# Side-chain requirements of an antibody interface with an excisionase-family domain

A site built from exposed backbone, small nonpolar side chains and flexible basic residues poses a mixed chemical problem. A binder must cover the nonpolar patches, replace the water it strips from peptide groups, and accommodate positive charge, all within a small area. The target here is an excisionase family DNA binding domain-containing protein from Pseudomonadota, and the binder is an antibody Fv. All structures are computed, and every shift in binding comes from prediction, not from experiment.

Target sequence: MNQQHLQRGAQPPQSDLLTTEQAAAYLGVKPRSLEVWRCVGRYGLPYLKVGRLVRYRQSDLDAFLERNVRVDHAA

Starting Fv: VH: EVQLQQSGPELVKPGASVKMSCKASGYDFTSYTMHWVKQKPGQGLEWIGFIYPASGNEKYNEKFKGKATLTSDKSSSTAYMELSSLTSKDSAVYYCARLSEDDDLQAYWGQGTTLTVSS VL: DVLMTQTPLSLPVSLGDQASISCRSSQSLLDDDDDNMLEWYLQKPGQSPKLLIYKASERASGVPDRFSGSGSGTDFTLKISRVEAEDLGVYYCFQDQHEPLTFGGGTKLEIK

This is the structural model for those sequences.
Amino acid sequence: MNQQHLQRGAQPPQSDLLTTEQAAAYLGVKPRSLEVWRCVGRYGLPYLKVGRLVRYRQSDLDAFLERNVRVDHAA
Amino acid sequence: EVQLQQSGPELVKPGASVKMSCKASGYDFTSYTMHWVKQKPGQGLEWIGFIYPASGNEKYNEKFKGKATLTSDKSSSTAYMELSSLTSKDSAVYYCARLSEDDDLQAYWGQGTTLTVSS
Amino acid sequence: DVLMTQTPLSLPVSLGDQASISCRSSQSLLDDDDDNMLEWYLQKPGQSPKLLIYKASERASGVPDRFSGSGSGTDFTLKISRVEAEDLGVYYCFQDQHEPLTFGGGTKLEIK
């Protein structure tokens, strides 16, 4: 069981670092997609190694989303 | 326009090391991985690995672990590859490449750096 | 490693002919969104590879519509409807779904 992020009203799971599962949920993609992206170098989304663990900075996820904003016919 | 400009040809002796460069322009260098590819004369293409310029994280084809070292310098938008303990088997053209992503509609390759290892 | 097998190895043609090149992978190249992570490149003599097709069937920017890609999973085909002199060179398929990333062995398109 995870800490309180399974709880209602919880903030993002922790201050600046997310697990692969948490980062995938934040981006709206499958966790396996992030695993593949790391292995094949797709999309340039940075990650950290903390020992053998992979973590994502919230700021990197936000920057990734920002550069992938598309302006359509409303622009 | 996106351009990848590679350093010039290298002629080196066996046992030496060489460091070649790939300078990127026309895009945000830290938003994409940079890949490196080997092509021996008259032969096919072989993926070496890539680097994330934003973090410095790298991945290598197992065949090139211990042979190739990938680095980058964000301030100059330049990726580097160092090849060590050179032998004649390392003689090849080496490309840097920014590979295609979903909405790019394009891939970008440097012009290649020719490495000749001879005694 | 995912093996990428191209056939034929050499494809002699007359200008204006249709050409067809096959690429088979030892594992499925479908990602979690059912996109085929397969690309086709052309390398002309003395040049860097140039992207023709990505996601098996999508033409890259500036690529003429005489180039078309098809296939899914493990079997892929590149077709050129009317070969022109600028189409001559070596064609490679490439996958970026599985580490290590791998290229096919190449198919040389040359004049008969």
């Amino acid at each position: 069981m995870n800490q309180q992020h399974l709880q209602r009203g919880a903030q993002p799971p922790q201050s600046d670092l997310l697990t692969t599962e948490q980062a995938a949920a934040y981006l709206g993609v499958k966790p396996r997609s992030l695993e593949v992206w790391r292995c094949v170098g797709r999309y340039g989304l940075p990650y950290l190694k903390v020992g053998r663990l992979v973590r994502y900075r919230q700021s990197d996820l936000d920057a990734f989303l920002e550069r992938n904003v598309r302006v359509d016919h409303a622009a | 326009e996106v351009q990848l400009q590679q350093s010039g040809p290298e002629l080196v002796k066996p046992g030496a090391s060489v460091k070649m460069s790939c300078k990127a322009s026309g895009y945000d260098f830290t938003s994409y991985t940079m890949h490196w590819v080997k092509q021996k004369p008259g032969q096919g293409l072989e993926w070496i690995g890539f680097i994330y310029p934003a973090s410095g994280n790298e991945k290598y084809n197992e065949k090139f672990k211990g042979k190739a070292t990938l680095t980058s310098d964000k301030s100059s938008s330049t990726a580097y590859m160092e090849l060590s303990s050179l032998t004649s088997k390392d003689s090849a053209v080496y490309y840097c490449a920014r590979l295609s992503e979903d909405d790019d509609l394009q891939a970008y390759w440097g012009q290649g750096t020719t490495l000749t290892v001879s005694s | 490693d995912v093996l990428m097998t191209q056939t034929p190895l050499s494809l002699p043609v007359s200008l204006g002919d249709q050409a067809s090149i096959s690429c088979r992978s030892s594992q499925s190249l479908l990602d979690d969104d059912d996109d085929n992570m397969l690309e086709w490149y052309l390398q002309k003599p003395g040049q860097s590879p140039k992207l023709l097709i990505y996601k098996a069937s999508e033409r890259a920017s500036g690529v003429p519509d005489r180039f078309s890609g098809s296939g899914s999973g493990t079997d892929f085909t590149l077709k050129i409807s009317r070969v022109e002199a600028e189409d001559l060179g070596v064609y490679y398929c490439f996958q970026d779904q599985h580490e290590p990333l791998t290229f096919g062995g190449g198919t040389k398109l040359e004049i008969k």

Numbering runs sequentially along each chain. Antibody residues are marked HC (heavy chain) or LC (light chain), and unmarked residues belong to the target. The site centers on the loop from Gly41 to Tyr47. It also takes in the preceding helix, with Arg32, Cys39 and Val40, and a later helical stretch bearing Arg67. Each variant is built on and compared with the reference, meaning the best design up to that point, initially the starting Fv.

## The heavy chain along the central loop

The first variant has isoleucine in place of HC Thr30 (CDR-H1), aspartate in place of HC Asn57 (CDR-H2) and serine in place of LC Leu101 (CDR-L3). The modelled interface deteriorates sharply, and the Fv can no longer be placed reliably. In the reference, HC Thr30 only grazes Gly44, HC Asn57 lies against Tyr47 and hydrogen-bonds to its backbone, and LC Leu101 covers Val40. Losing an amide donor or a hydrophobic contact could each be costly, but their effects cannot be separated.

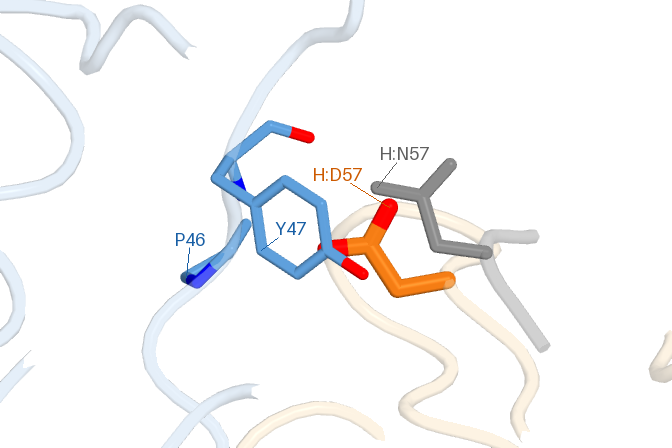
Aspartate (orange) in place of HC Asn57 (gray), overlaid on the earlier design's pose beside the target's Pro46 and Tyr47 (blue). Here and below, any dashes link polar atoms that lie close in one sampled model; some don't hold up in repeat predictions, and the text doesn't count them.

Asparagine in place of HC Tyr52, in CDR-H2, is predicted to improve binding greatly. The tyrosine spreads across Gly44 to Tyr47 and hydrogen-bonds to the Trp37 backbone, whereas asparagine touches only Gly44 and bonds to its backbone. Elsewhere, HC Ser55 replaces HC Ala54 against Pro46, LC Asp32 settles against Arg32, and LC Gln97 loses its hydrogen bond to Arg42. A compact amide may let CDR-H2 sit more comfortably on the loop than a bulky ring does. This variant becomes the reference.

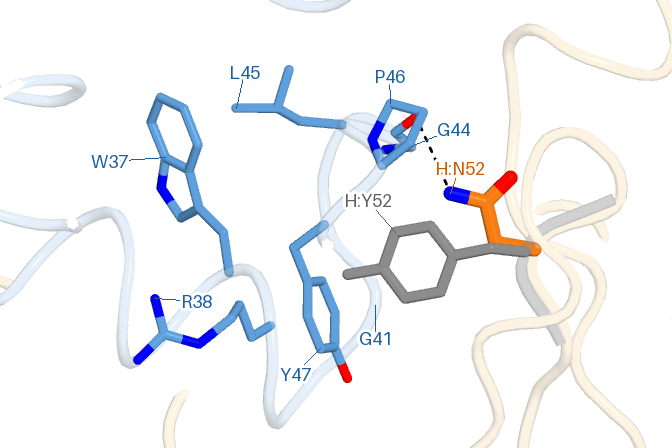
Asparagine in place of HC Tyr52, with Trp37 and the Gly44–Tyr47 segment.

The next variant combines tyrosine in place of HC Ser31 and histidine in place of HC Tyr32, both in CDR-H1, with glutamine in place of HC Glu101 in CDR-H3. The predicted effect is positive. HC Tyr31 still rests on Arg67, though without the backbone hydrogen bond, and neither residue at HC position 32 holds a steady contact. HC Gln101 stays against Tyr43 but drops the bond to its backbone, and a salt bridge from HC Asp103 to Arg70 disappears. An aromatic ring can pair well with arginine, yet the contacts do not establish the source of the gain. All three mutations enter the reference.

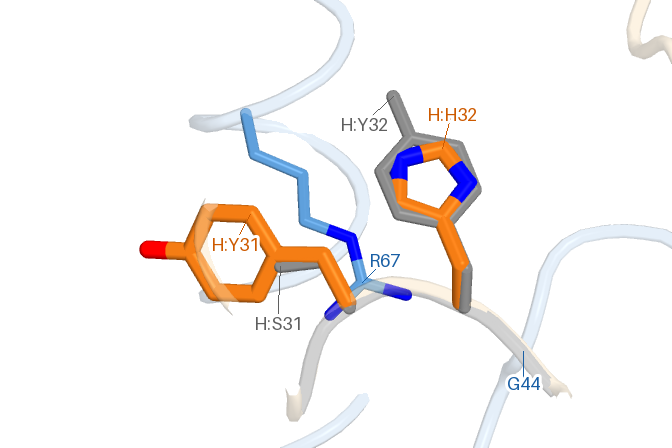
Tyrosine in place of HC Ser31 and histidine in place of HC Tyr32, with Gly44 and Arg67.

## Around Val40 and Gly41

With asparagine in place of HC His35, at the end of CDR-H1, the modelled interface deteriorates. Histidine lightly brushes Val40 and Gly41, while the smaller asparagine makes no lasting contact with the target. The imidazole may fill space here or support neighboring antibody side chains, so it is retained.

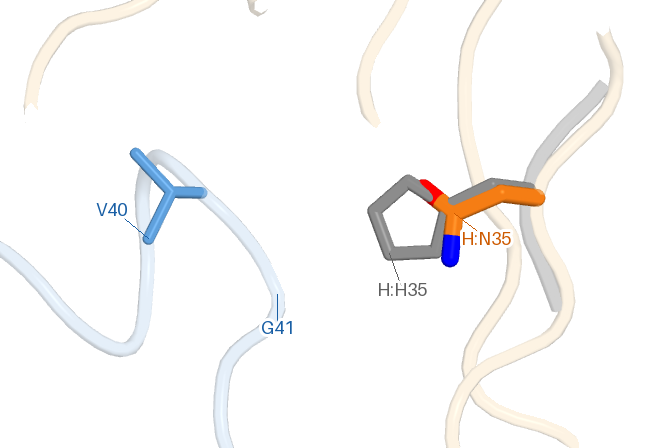
Asparagine in place of HC His35, near Val40 and Gly41.

Isoleucine in place of HC Phe50 and threonine in place of HC Ser55, both in CDR-H2, accompany phenylalanine in place of LC Leu101. Together they are expected to hurt severely, leaving no trustworthy model of the complex. In the reference, HC Phe50 covers Cys39, Val40 and Gly41, HC Ser55 touches Pro46, and LC Leu101 meets Val40. Two of the mutations reshape the hydrophobic cover around Val40, which suggests a poor steric fit, although none is isolated.

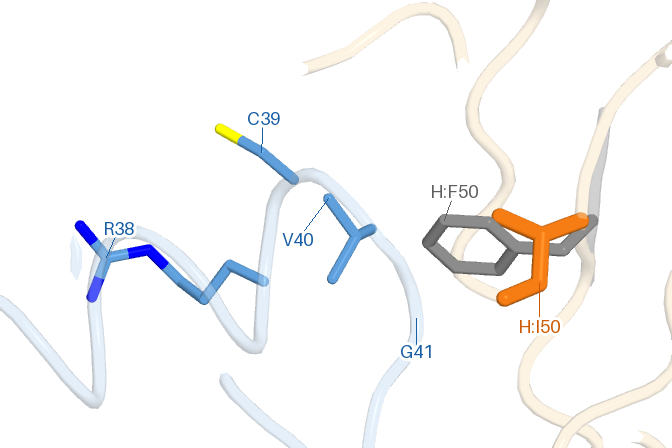
Isoleucine in place of HC Phe50, superimposed on the earlier design's pose next to Cys39, Val40 and Gly41.

Another variant carries arginine in place of HC Tyr31, leucine in place of HC Phe50, and leucine in place of HC Asp103 in CDR-H3. The predicted effect is strongly negative. HC Arg31 brings positive charge up against Arg67, and HC Leu50 keeps Val40 and Gly41 but loses Cys39. HC Leu103 contacts Arg67 and Asn68, where aspartate only skims Asn68 and Arg70. Repulsion and loss of the ring are both plausible causes, and the reference stands.

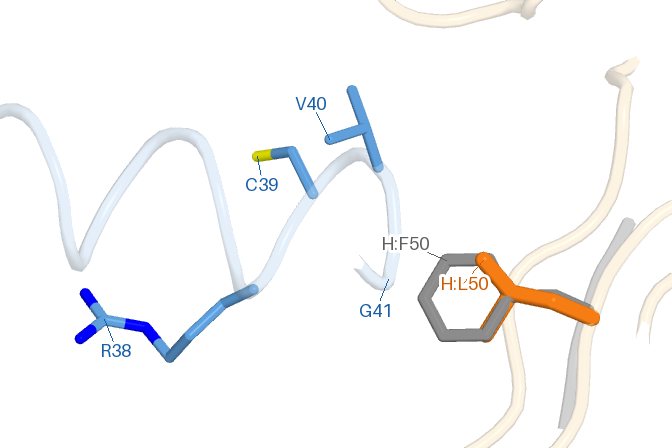
Leucine in place of HC Phe50, with Cys39, Val40 and Gly41.

## The flanking helices

Threonine in place of HC Asp103 leaves predicted binding essentially unchanged. The faint contact with Asn68 persists and that with Arg70 goes. This peripheral carboxylate appears to contribute little, and the mutation is not adopted.

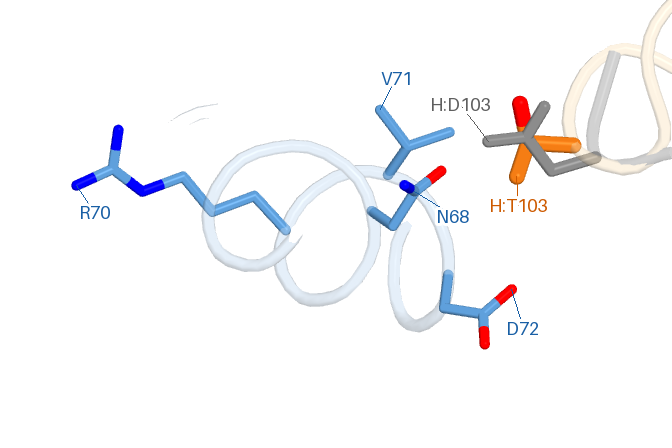
Threonine in place of HC Asp103, near Asn68 and Arg70.

For glutamate in place of HC Tyr31, the predicted effect is neutral. Glutamate lies along Arg67 and restores the backbone hydrogen bond, while HC Lys59 gains contact with Cys39. An acid beside arginine may compensate for the missing ring without surpassing it, so tyrosine stays.

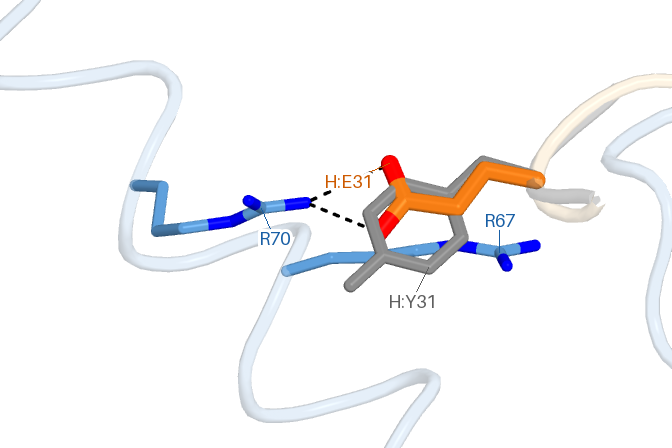
Glutamate in place of HC Tyr31, with Arg67 and Arg70.

Tryptophan in place of LC Gln97, in CDR-L3, is predicted to impair binding. Glutamine sits at the fringe of Val36, Val40 and Arg42. The indole presses against Arg32 and Val36, but LC Met37 loses its contact with Arg42. The added bulk may disturb the light chain's hold on Arg42, and the mutation is dropped.

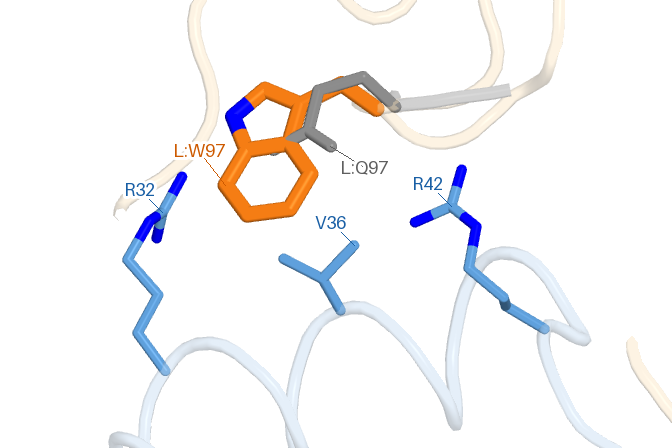
Tryptophan in place of LC Gln97, among Arg32, Val36 and Arg42.

Aspartate in place of HC Tyr31 comes with glutamine in place of LC Met37 (CDR-L1) and serine in place of LC Glu99 (CDR-L3). The modelled interface neither improves nor deteriorates appreciably. HC Asp31 forms a salt bridge with Arg67, and LC Gln37 preserves the contact with Arg42. LC Ser99 stays on Cys39 and adds a hydrogen bond to its backbone, and HC Lys59 also reaches Cys39. The new polar interactions may merely repay the cost of shedding water, or opposing effects may cancel. The reference is unchanged.

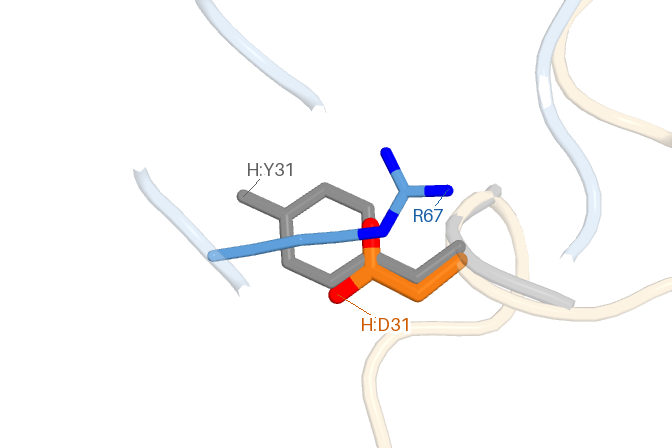
Aspartate in place of HC Tyr31, beside Arg67.

## Heavy-chain contacts at Arg38–Gly41 and Arg67

Tyrosine in place of HC Phe50 is expected neither to help nor to hurt. The ring remains over Val40 and Gly41, exchanges Cys39 for Arg38, and hydrogen-bonds to the Arg38 backbone. The shared aromatic face seems to matter more than the hydroxyl, and phenylalanine is kept.

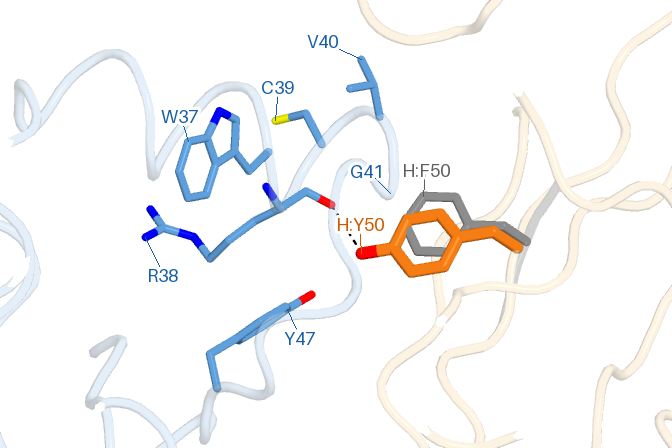
Tyrosine in place of HC Phe50, with Arg38, Cys39, Val40 and Gly41.

When glutamine stands in place of HC Tyr31, the predicted effect is negative. Contact with Arg67 persists, and HC His35 even gains a hydrogen bond to the Gly41 backbone, so the contacts alone do not explain the loss. Comparison with tyrosine and glutamate suggests that Arg67 prefers a ring or a negative charge to a neutral amide. Tyrosine remains in the reference.

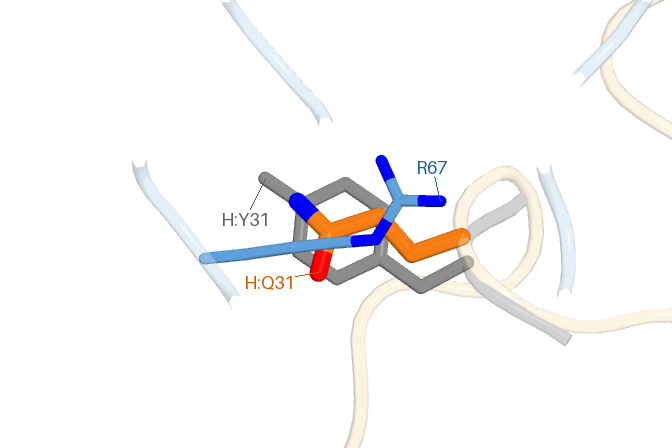
Glutamine in place of HC Tyr31, beside Arg67.

Glutamine in place of HC Phe50 is predicted to impair binding drastically, and no dependable bound arrangement emerges. Because this mutation is alone, it shows directly how sensitive the position is. A flexible polar chain probably cannot replace a flat nonpolar face over Cys39 to Gly41. The isoleucine and leucine variants fit a need for a ring, although both carry other mutations.

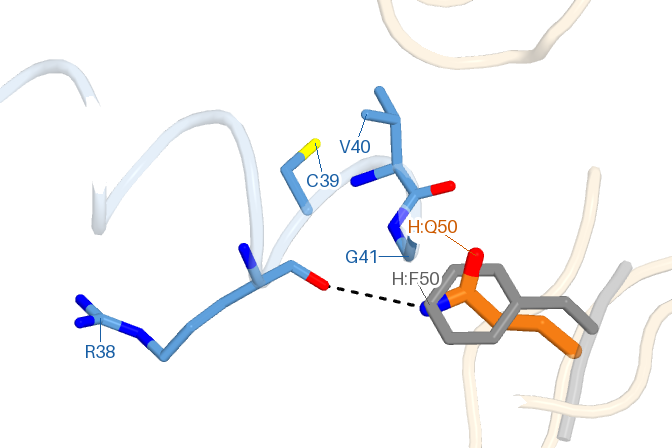
Glutamine in place of HC Phe50, laid out with Arg38, Cys39, Val40 and Gly41.

Arginine in place of HC His35, tyrosine in place of HC Phe50, and tyrosine in place of HC Asp102 (CDR-H3) make up the next variant. The modelled interface deteriorates so far that the docking becomes uncertain. Since HC Tyr50 is tolerated alone, suspicion falls on the other mutations or on the combination. Arginine puts a long cation in the position next to Val40 and Gly41, and HC Tyr102 removes the carboxylate that hydrogen-bonds to Tyr43. None is carried forward.

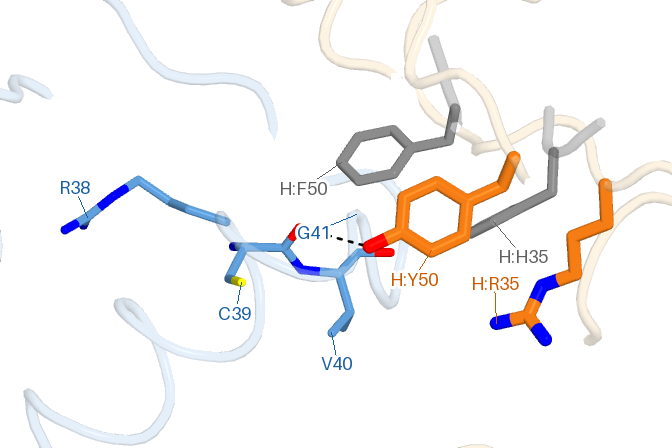
Tyrosine in place of HC Phe50 and arginine in place of HC His35, with Arg38 to Gly41.

## The Tyr43–Tyr47 segment

Aspartate in place of HC Ser55 is expected to help. Like serine it contacts Pro46, and it adds a hydrogen bond to the Tyr47 backbone. The carboxylate presumably reaches a peptide NH that the shorter hydroxyl does not, securing CDR-H2 alongside HC Asn57. This variant becomes the reference.

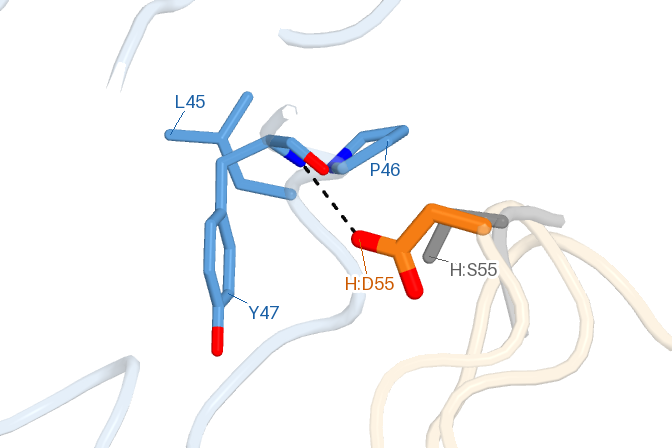
Aspartate in place of HC Ser55, with Leu45, Pro46 and Tyr47.

Tryptophan in place of HC Asp102 has no clear predicted effect. Aspartate touches Tyr43 and hydrogen-bonds to it. The indole spreads over Trp37, Tyr43, Phe64 and Asn68, and bonds to Asn68 instead. The broader contact may only offset the lost bond and the cost of fitting a large ring, so aspartate stays.

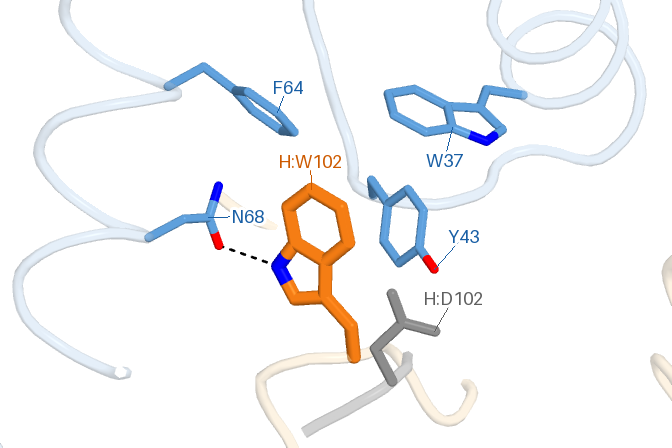
Tryptophan in place of HC Asp102, among Trp37, Tyr43, Phe64 and Asn68.

With valine in place of HC Gln101, predicted binding holds about level. Glutamine leans on Tyr43, whereas valine has no persistent target contact. That interaction therefore appears dispensable, but removing it offers no advantage and glutamine is retained.

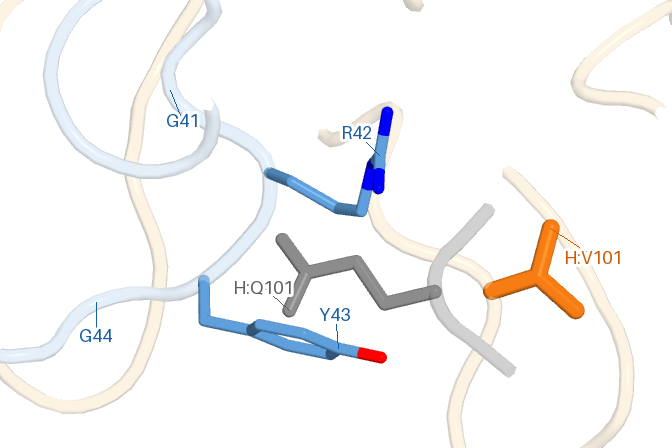
Valine in place of HC Gln101, near the Gly41–Gly44 segment.

## The resulting complex

The best design is the reference that carries HC Asp55, together with HC Tyr31, His32, Asn52 and Gln101, all on the heavy chain. It is predicted to bind far better than the starting Fv, and its interface is modelled with confidence. In this model HC Asn52 touches Gly44 without the earlier hydrogen bond, while HC Ala54 again meets Pro46 and LC Gln97 again bonds to Arg42, so these finer details should be read cautiously.

Final Fv: VH: EVQLQQSGPELVKPGASVKMSCKASGYDFTYHTMHWVKQKPGQGLEWIGFINPADGNEKYNEKFKGKATLTSDKSSSTAYMELSSLTSKDSAVYYCARLSQDDDLQAYWGQGTTLTVSS VL: DVLMTQTPLSLPVSLGDQASISCRSSQSLLDDDDDNMLEWYLQKPGQSPKLLIYKASERASGVPDRFSGSGSGTDFTLKISRVEAEDLGVYYCFQDQHEPLTFGGGTKLEIK

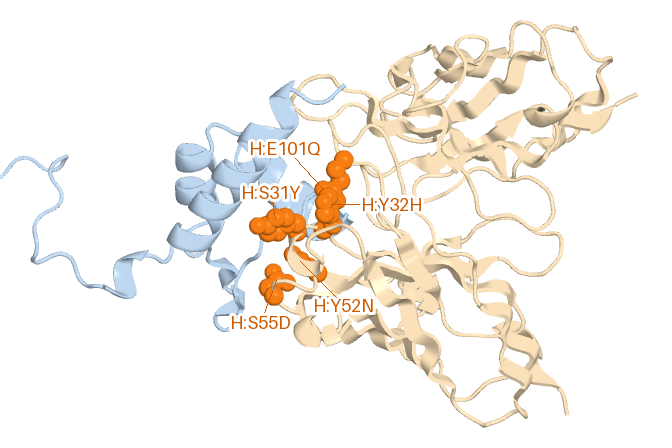
The whole final complex, with the target pale blue, the binder pale orange and side chains that differ from the start as orange spheres.

## What the site asks of a binder

The predictions favor an aromatic ring at HC position 50 over Cys39 to Gly41, with HC His35 kept nearby. Along Gly44 to Tyr47 they favor short polar side chains: asparagine at HC position 52, the largest isolated gain, and aspartate at HC position 55. Arg67 is best served by tyrosine or an acid at HC position 31.

The models also retain HC Thr33 on the Gly41 backbone, HC Asn57 on the Tyr47 backbone, LC Leu101 on Val40, and salt bridges from LC Asp32 to Arg32 and from LC Asp96 to Arg42. None of these is tested by a single mutation. HC positions 101 to 103, in contrast, each tolerate a quite different side chain.

The predictions argue against a nonaromatic residue at HC position 50, tyrosine at HC position 52, tryptophan at LC position 97, and glutamine or, less certainly, arginine at HC position 31. Extra contact area or a new hydrogen bond does not reliably improve predicted binding, and a side chain sized to fit the central loop appears to count for more.